Side-chain preferences of a minibinder against a Streptomyces Uma2 family endonuclease

This site on a Uma2 family endonuclease from an unclassified Streptomyces poses a mixed chemical problem. Its strands and adjoining loops place valines and aromatic rings beside acidic side chains, so a binder must cover nonpolar surface while accommodating nearby charges. All structures and binding outcomes described here come from computational prediction, and none has been measured.

Target sequence: MPASNAERSGPLEHQQFAVRMRNALEADARRATRDELQVEVETNVFFKPDKSSFLTPDFLVRRGLPGADAFADDTVLVGEVVSGPHNHRLDRRMYRYAEAGVPWYWQVELDPNKAWDVTAVRAYELFTVDQSGHTVKPLRPTAYVRVGEWEPGDLGIEFPEPFAMSVSWEDLAF

Starting binder sequence: HRKLSEEEREYYKSKIVEYIIIVHKYNPKRGHHYFISLKNIDEFTAEELVFLYLLARSRAEQSLAK

Co-folded model of the target and the binder:
């Protein structure tokens, strides 16, 4: 097996939070006019058709029927819950999702020293630079660009993609 | 790692704002969310700032082409 769920497991509070986020996002997904979005936790995202390569985000949104496997080509958003200092494992995961073309990456920051309160939610949009005509060149042609961030002082999360989302902090509170 | 001078960072921030204003004119919801990212823009690395600049420019150009 490639990297297992055990290697990706964080504190129990990460899994508990992911379920709350999944429940909140599922309610909004059901209101969307598209009928084939699934919001899942503890689900492998397969990068290859033979399922030999995968990562397991804390939560995800994909196209497809309930019970179908999640392949990166059908995955529209992956979410990761973090609660410690930045580390290279998180960077490698982010790069892998970007390489696979997943359009949205969300990062949720929890503070274990403040009863696991959410301190920030960040939305990143996948962008590939068209290299023709540019005088400014990034180190990589494709990366996630931070285009949204919500903190406890905000009223909650409002975002239009991959579907209209409105999530209150109450929905996410432990 | 890429570094930008303080003057270069101010240039990119100024251009990002200019492009996001254009995006907001044609797609207010999207423009709003790009503006949200600006409240933390001083925490961006040089590479993050360059990418936001390129994304904002691309989206503004797409808006003006319509």
């Amino acid at each position: 097996m490639p990297a297992s769920n055990a290697e990706r497991s964080g504190p129990l509070e990460h899994q508990q939070f992911a379920v709350r986020m999944r429940n909140a996002l599922e309610a909004d997904a059901r209101r969307a006019t598209r009928d084939e979005l699934q919001v899942e936790v503890e689900t492998n995202v397969f990068f290859k058709p033979d399922k030999s390569s995968f990562l397991t985000p804390d939560f995800l949104v994909r196209r497809g029927l309930p019970g179908a496997d999640a392949f990166a080509d059908d995955t529209v958003l992956v979410g990761e819950v973090v609660s410690g200092p930045h580390n290279h494992r998180l960077d490698r995961r982010m790069y892998r999702y970007a390489e696979a073309g997943v359009p949205w990456y969300w990062q949720v920051e929890l503070d274990p020293n403040k009863a696991w309160d959410v301190t920030a939610v960040r939305a990143y949009e996948l962008f590939t630079v068209d290299q023709s005509g540019h005088t400014v060149k990034p180190l990589r042609p494709t990366a996630y660009v931070r285009v949204g961030e919500w903190e406890p002082g905000d009223l909650g999360i409002e975002f239009p993609e991959p579907f209209a989302m409105s999530v209150s902090w109450e929905d996410l509170a432990f | 790692h890429r570094k930008l001078s303080e003057e270069e960072r101010e240039y990119y921030k100024s251009k990002i704002v200019e492009y996001i204003i254009i995006v907001h004119k044609y797609n207010p919801k999207r423009g709003h969310h790009y503006f949200i990212s600006l409240k933390n823009i001083d925490e961006f690395t040089a590479e993050e700032l360059v990418f936001l600049y390129l994304l904002a420019r691309s989206r503004a150009e797409q808006s003006l082409a319509k």

The 66-residue binder engages the site mainly through its second and third helices and the loop between them. Positions up to 66 refer to the binder, and those above 100 to the target. Each mutant is made from and compared with the parent, the best design so far.

The first mutant combines K39H and L55M. Loop residue K39 forms a salt bridge with target D154, and L55 in helix 3 rests on F127 and V145. Predicted binding is diminished, and the starting design remains the parent. The mutant cannot be placed reliably on the target, so contacts do not reveal which mutation is responsible.

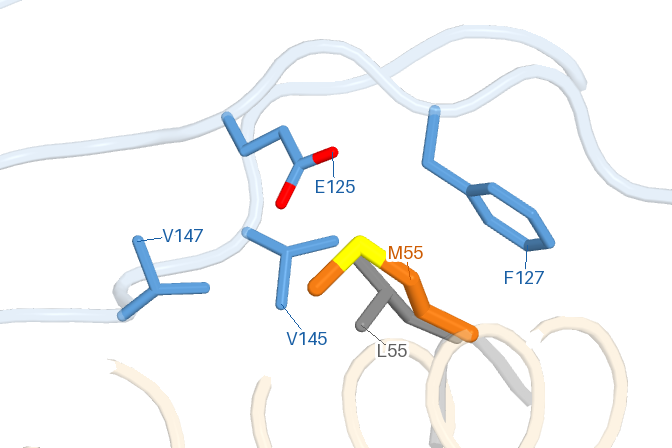
L55M is shown near target E125, F127, V145 and V147, with the old side chain gray, the new one orange and target residues blue. Here and below, any dashes link polar atoms that lie close in one sampled model; the text goes by what most predictions agree on, which may be fewer bonds.

I36N and F44R replace a helix 2 isoleucine lying against G148 and E149 and a loop phenylalanine lying against R146. The modelled interaction is much stronger, and both mutations are carried forward. N36 and R44 hydrogen bond to the backbones of E149 and R146, respectively, and binder S37 gains a backbone-to-backbone bond with V147. Satisfying this strand's backbone may outweigh the like charges of R44 and R146 and the salt bridges lost by binder R30 and E48, although neither mutation can be credited alone.

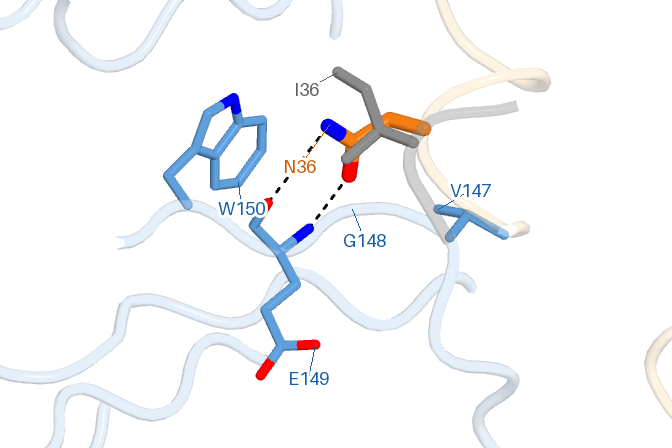
I36N is shown beside target V147, G148, E149 and W150.

L54N and R59K alter helix 3, where L54 contacts F127 and P138, and R59 pairs with E125 while touching F127. Against the parent, predicted binding is much weaker, and the pair is dropped. No dependable binding geometry emerges. A polar amide may suit the nonpolar surroundings of position 54 poorly, but this mutant does not separate the two mutations.

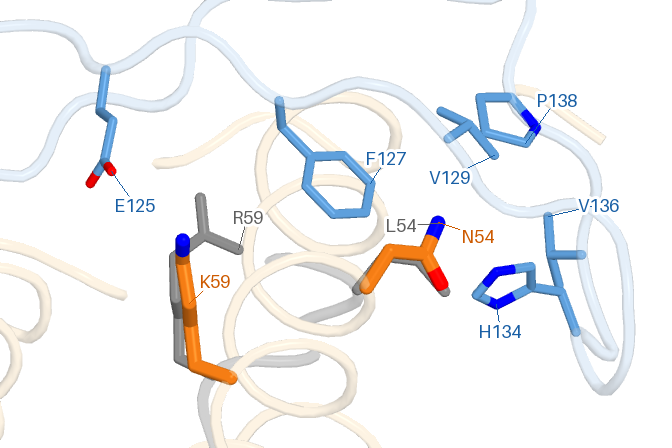
L54N and R59K are shown with target E125, F127, V129 and P138.

F51L is paired with R59K. In helix 3, F51 spans F127, V129, P138, A143 and V145, while R59 bridges to E125. Predicted affinity stays about the same, and the parent is retained. L51 reaches only P138 and A143, and K59 preserves the salt bridge. This apparent tolerance of lysine points to L54N as the likelier liability in the preceding mutant.

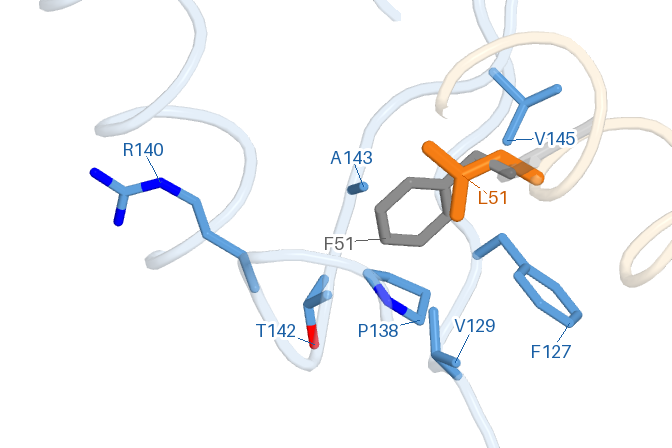
F51L is shown among target F127, V129, P138, A143 and V145.

H33L changes a helix 2 histidine that sits against F159 and P160. It would seem to leave computed affinity higher, and it joins the parent. Leucine keeps both contacts and adds V147 and W150, suggesting that this hydrophobic patch prefers a nonpolar side chain to imidazole. Binder R30 also gains contacts with W104 and E161, while N40 loses its hydrogen bonds to E149 and E151.

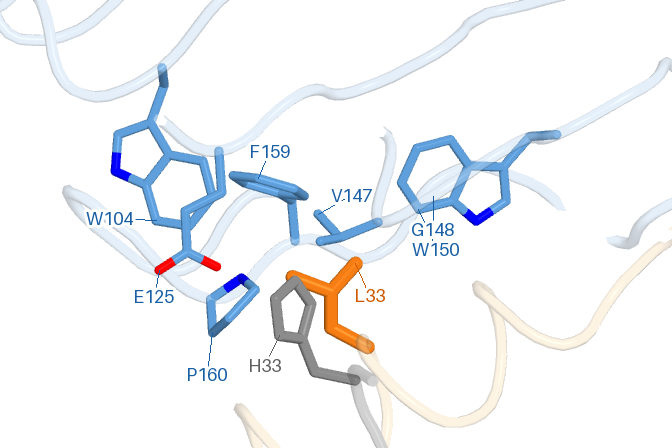
H33L is shown with target W104, V147, W150, F159 and P160.

L33V and R59A shorten both the leucine in that patch and the arginine paired with E125. With them in place, the binder is expected to bind far worse, and neither is kept. V33 no longer reaches W150, A59 cannot form the salt bridge, and binder S37 loses its backbone bond to V147. Any of these losses could contribute.

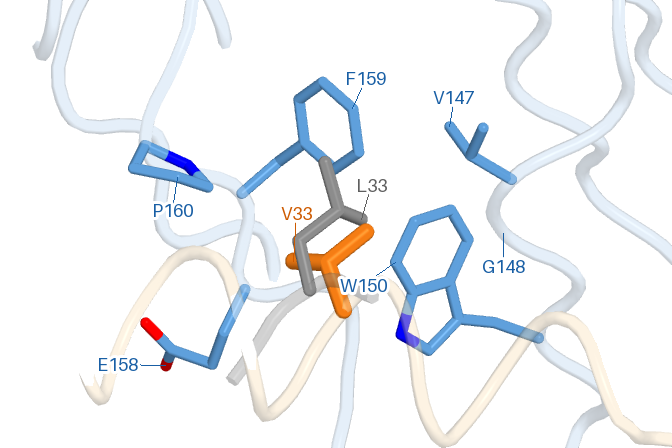
L33V is shown with target V147, W150, F159 and P160.

Here L33A, K39A, F51Y and L52A are examined together. In the parent, L33 covers the hydrophobic patch, K39 pairs with E151 and D154, F51 touches V129, and L52 touches V145. Predicted binding is greatly diminished, so the parent stands. The binder shifts on the target, A33 retains only F159, and the other new alanines make little or no contact. Y51 gains hydrogen bonds to the backbone of L139 and R140, apparently too little compensation for the truncations.

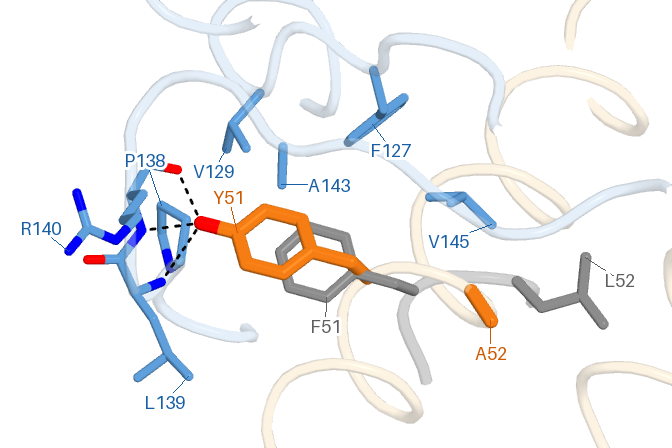
F51Y and L52A are shown near target F127, V129, L139, R140 and V145.

L33M and N36Y replace the same leucine and the asparagine that contacts G148, W150 and the E149 backbone. Relative to the parent, the modelled interaction is neither clearly stronger nor weaker, and the pair is not adopted. M33 covers the leucine's partners plus W104, while Y36 bonds to E149 through its own backbone and reaches D154. Flexible, nonpolar methionine appears to be a workable substitute in this combination.

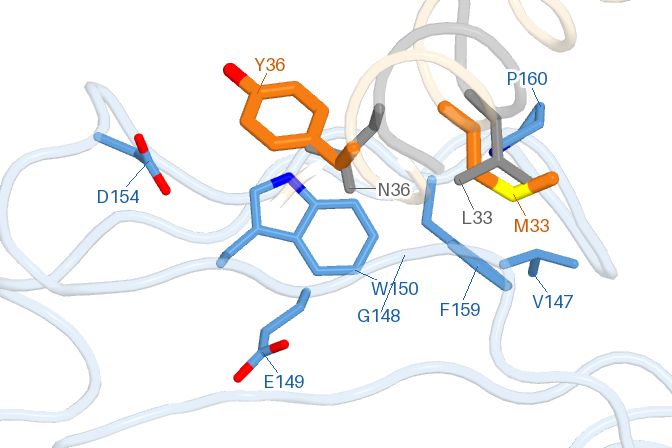
L33M and N36Y are shown with target V147, E149, W150, D154 and F159.

R2L, K29A, N40H and K66Q affect peripheral positions. R2 and K66 have no persistent target contact, K29 in helix 2 grazes P160, and loop residue N40 only brushes E149 and E151. Against the parent, predicted binding is stronger, and all four are carried forward. H40 hydrogen bonds to E151, and neighboring K39 gains a bond to the E149 backbone. The other three add no contacts, making N40H the most plausible contributor, though it is not isolated.

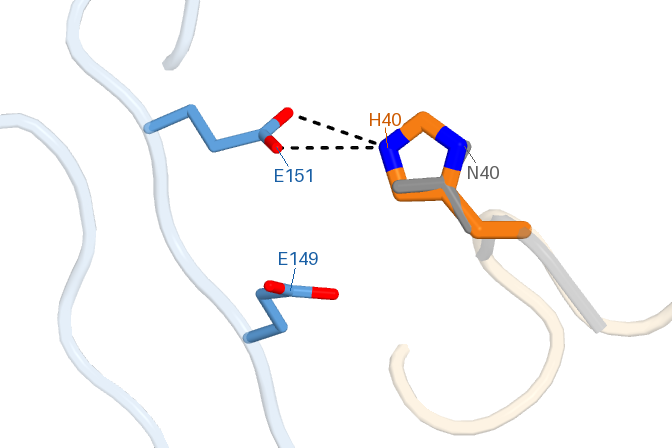
N40H is shown beside target E149 and E151.

R59K alone exchanges the arginine paired with E125 for another basic residue. Predicted affinity is essentially unchanged, and the parent keeps arginine. Lysine forms the same salt bridge, which suggests that positive charge matters more here than the shape of the guanidinium group.

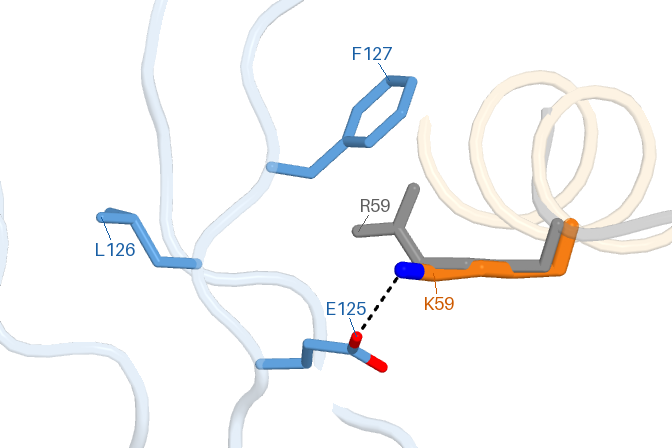
R59K is shown beside target E125, L126 and F127.

R30Y and L33I alter adjacent turns of helix 2. R30 lies against W104 and pairs with E125 and E161, while L33 touches W104, V147, W150, F159 and P160. The mutations appear to leave computed affinity lower and are discarded. Y30 trades the salt bridges for contact with P160 and a hydrogen bond to E161, and I33 misses both tryptophans. Branching near the backbone may limit isoleucine's reach, although its effect is not separated from that of tyrosine.

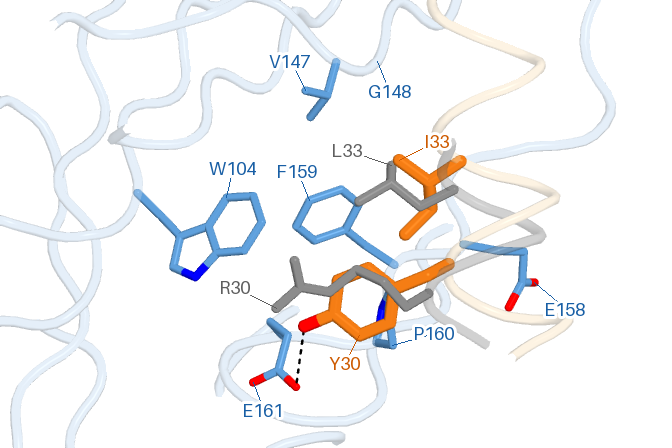
L33I and R30Y are shown with target W104, V147, F159, P160 and E161.

H32Y and R44E replace a helix 2 histidine that grazes E158 and the loop arginine bonded to the R146 backbone. This binder is expected to bind far worse, and the parent is retained. No reliable complex is obtained, so the cause is unresolved. Charge alone would be a poor guide, since glutamate might have been expected to attract R146.

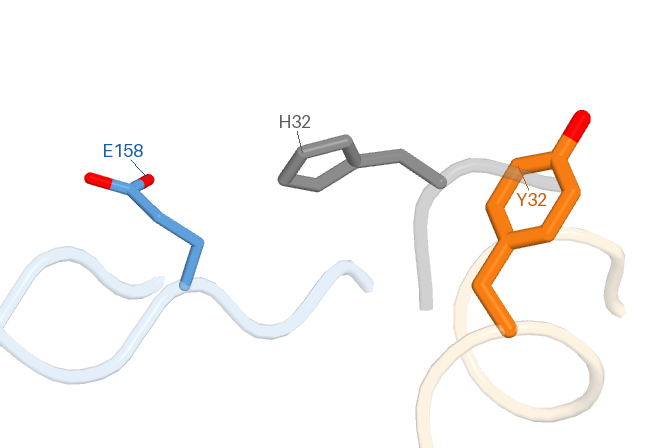
H32Y is shown near target E158, with the mutant laid onto the parent's pose.

L33Y, S37L, H40R and R44E are examined next. L33 occupies the hydrophobic patch, S37 lies close against V147, H40 bonds to E151, and R44 bonds to the R146 backbone. Predicted binding is sharply diminished, and none is kept. The binder's placement is again uncertain. Crowding at positions 33 and 37 is conceivable, and the recurrence of R44E makes it suspect, but neither explanation is established.

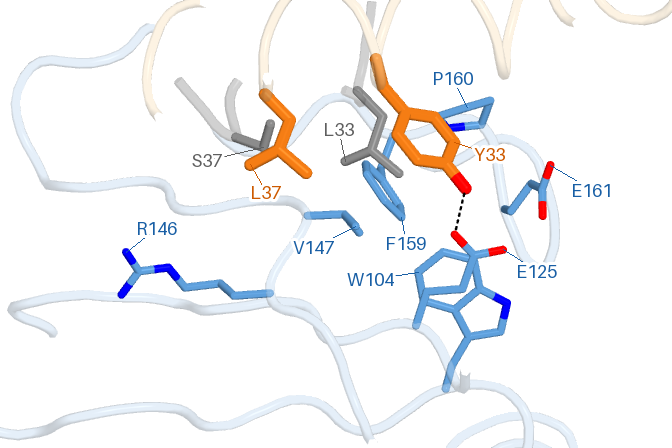
L33Y and S37L are shown with target W104, R146, V147, F159 and P160.

R30F, L33V, F51V and L55M span both contact helices. R30 pairs with E125 and E161, L33 reaches both tryptophans, F51 touches V129 and V145, and L55 contacts E125, F127, V145 and V147. The modelled interaction is weaker, and the parent stands. M55 preserves the leucine's contacts, whereas F30 forfeits the salt bridges, V33 keeps only V147 and F159, and V51 scarcely reaches the target. Reduced nonpolar coverage is a plausible cause.

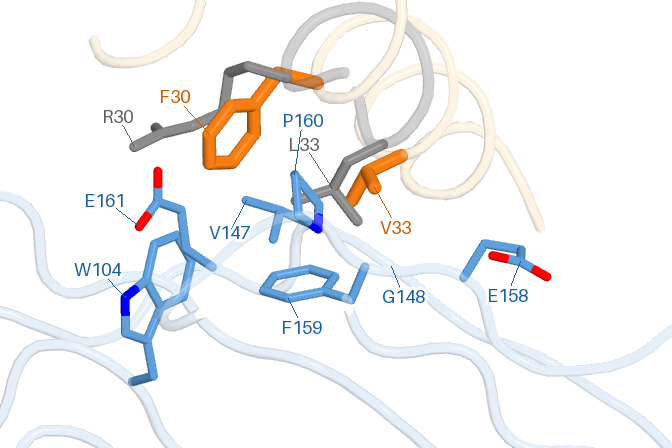
L33V and R30F are shown with target W104, V147, F159, P160 and E161.

A29I and L54V change an alanine that grazes P160 and a leucine that covers F127 and V129. Against the parent, predicted binding is weaker, and both are dropped. I29 settles against P160, but V54 loses V129 and binder R30 loses W104. Either the shorter reach at position 54 or added bulk beside R30 could be responsible.

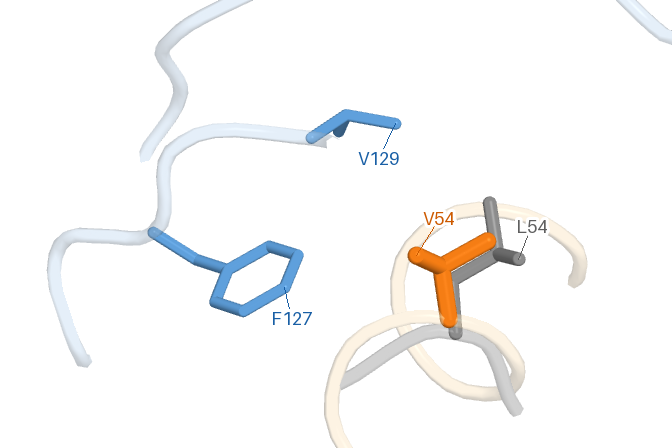
L54V is shown beside target F127 and V129.

F51L alone removes the ring that contacts V129 and V145. Predicted affinity stays about level, and phenylalanine is retained. L51 touches P138 instead, and binder L54 loses V129. An aromatic ring therefore seems dispensable here, and loss of the V129 contact alone is unlikely to explain the preceding mutant.

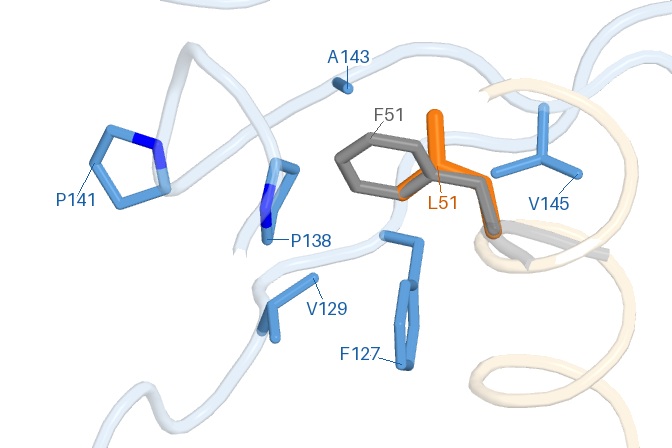
F51L is shown with target F127, V129, P138, A143 and V145.

A29D introduces a negative charge where alanine lightly touches P160. It would seem to leave computed affinity where it was, and it is not adopted. Aspartate makes the same marginal contact, probably leaving its charge in solvent.

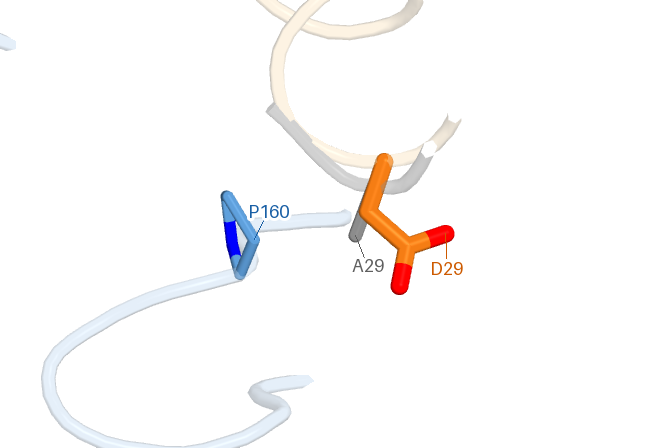
A29D is shown beside target P160.

R30N replaces the arginine that lies on W104 and pairs with E125 and E161. With it in place, the binder is expected to bind about equally well, and the parent is unchanged. N30 only brushes P160 and E161. The lost salt bridges may offer little net benefit, perhaps because forming them requires stripping water from charged groups.

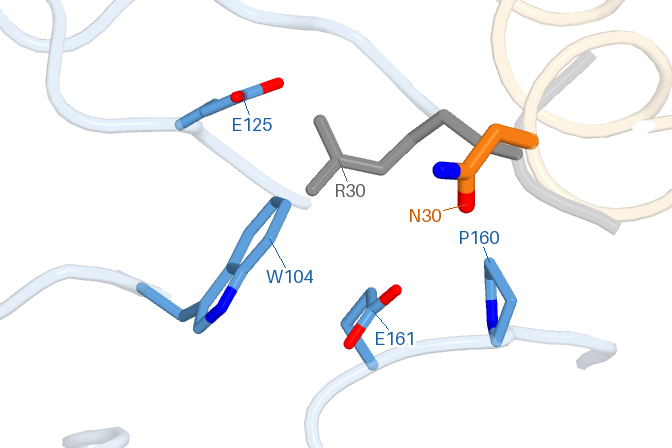
R30N is shown with target W104, E125, P160 and E161.

The best design overall carries R2L, K29A, H33L, I36N, N40H, F44R and K66Q. It has a confidently modelled interface and is predicted to bind far better than the starting design.

Final binder sequence: HLKLSEEEREYYKSKIVEYIIIVHKYNPARGHLYFNSLKHIDERTAEELVFLYLLARSRAEQSLAQ

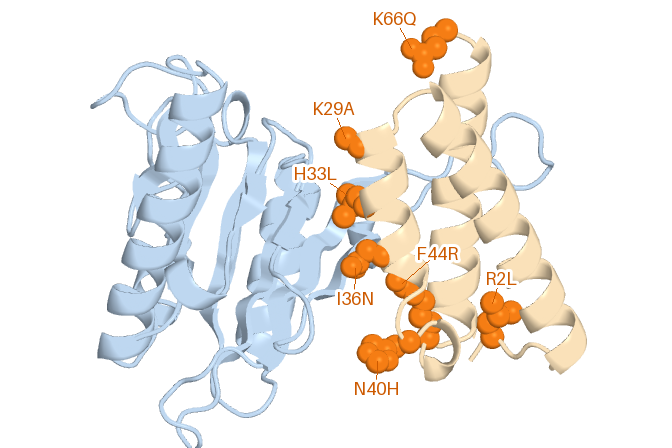
The final complex is shown with the target pale blue, the binder pale orange and side chains that differ from the start as orange spheres.

The predictions favor a binder that joins two nonpolar contact areas with hydrogen bonds along the target strand from R146 to E149. The clearest preference is for leucine at position 33, facing V147, W150, F159 and P160, with methionine a plausible alternative. Along the strand, they favor N36 and R44 together, with serine retained at 37 and K39 and H40 facing the acidic loop. On helix 3, the favored designs keep leucines at 52, 54 and 55 over F127 and V145, phenylalanine or leucine at 51, and arginine or lysine at 59 opposite E125. Position 29 tolerates aspartate, and position 30 tolerates asparagine.

The changes to avoid are small, beta-branched or tyrosine side chains at 33, asparagine or valine at 54, glutamate at 44, and loss of the positive charge at 59. Each of these cautions is inferred from predictions for mutants carrying more than one mutation.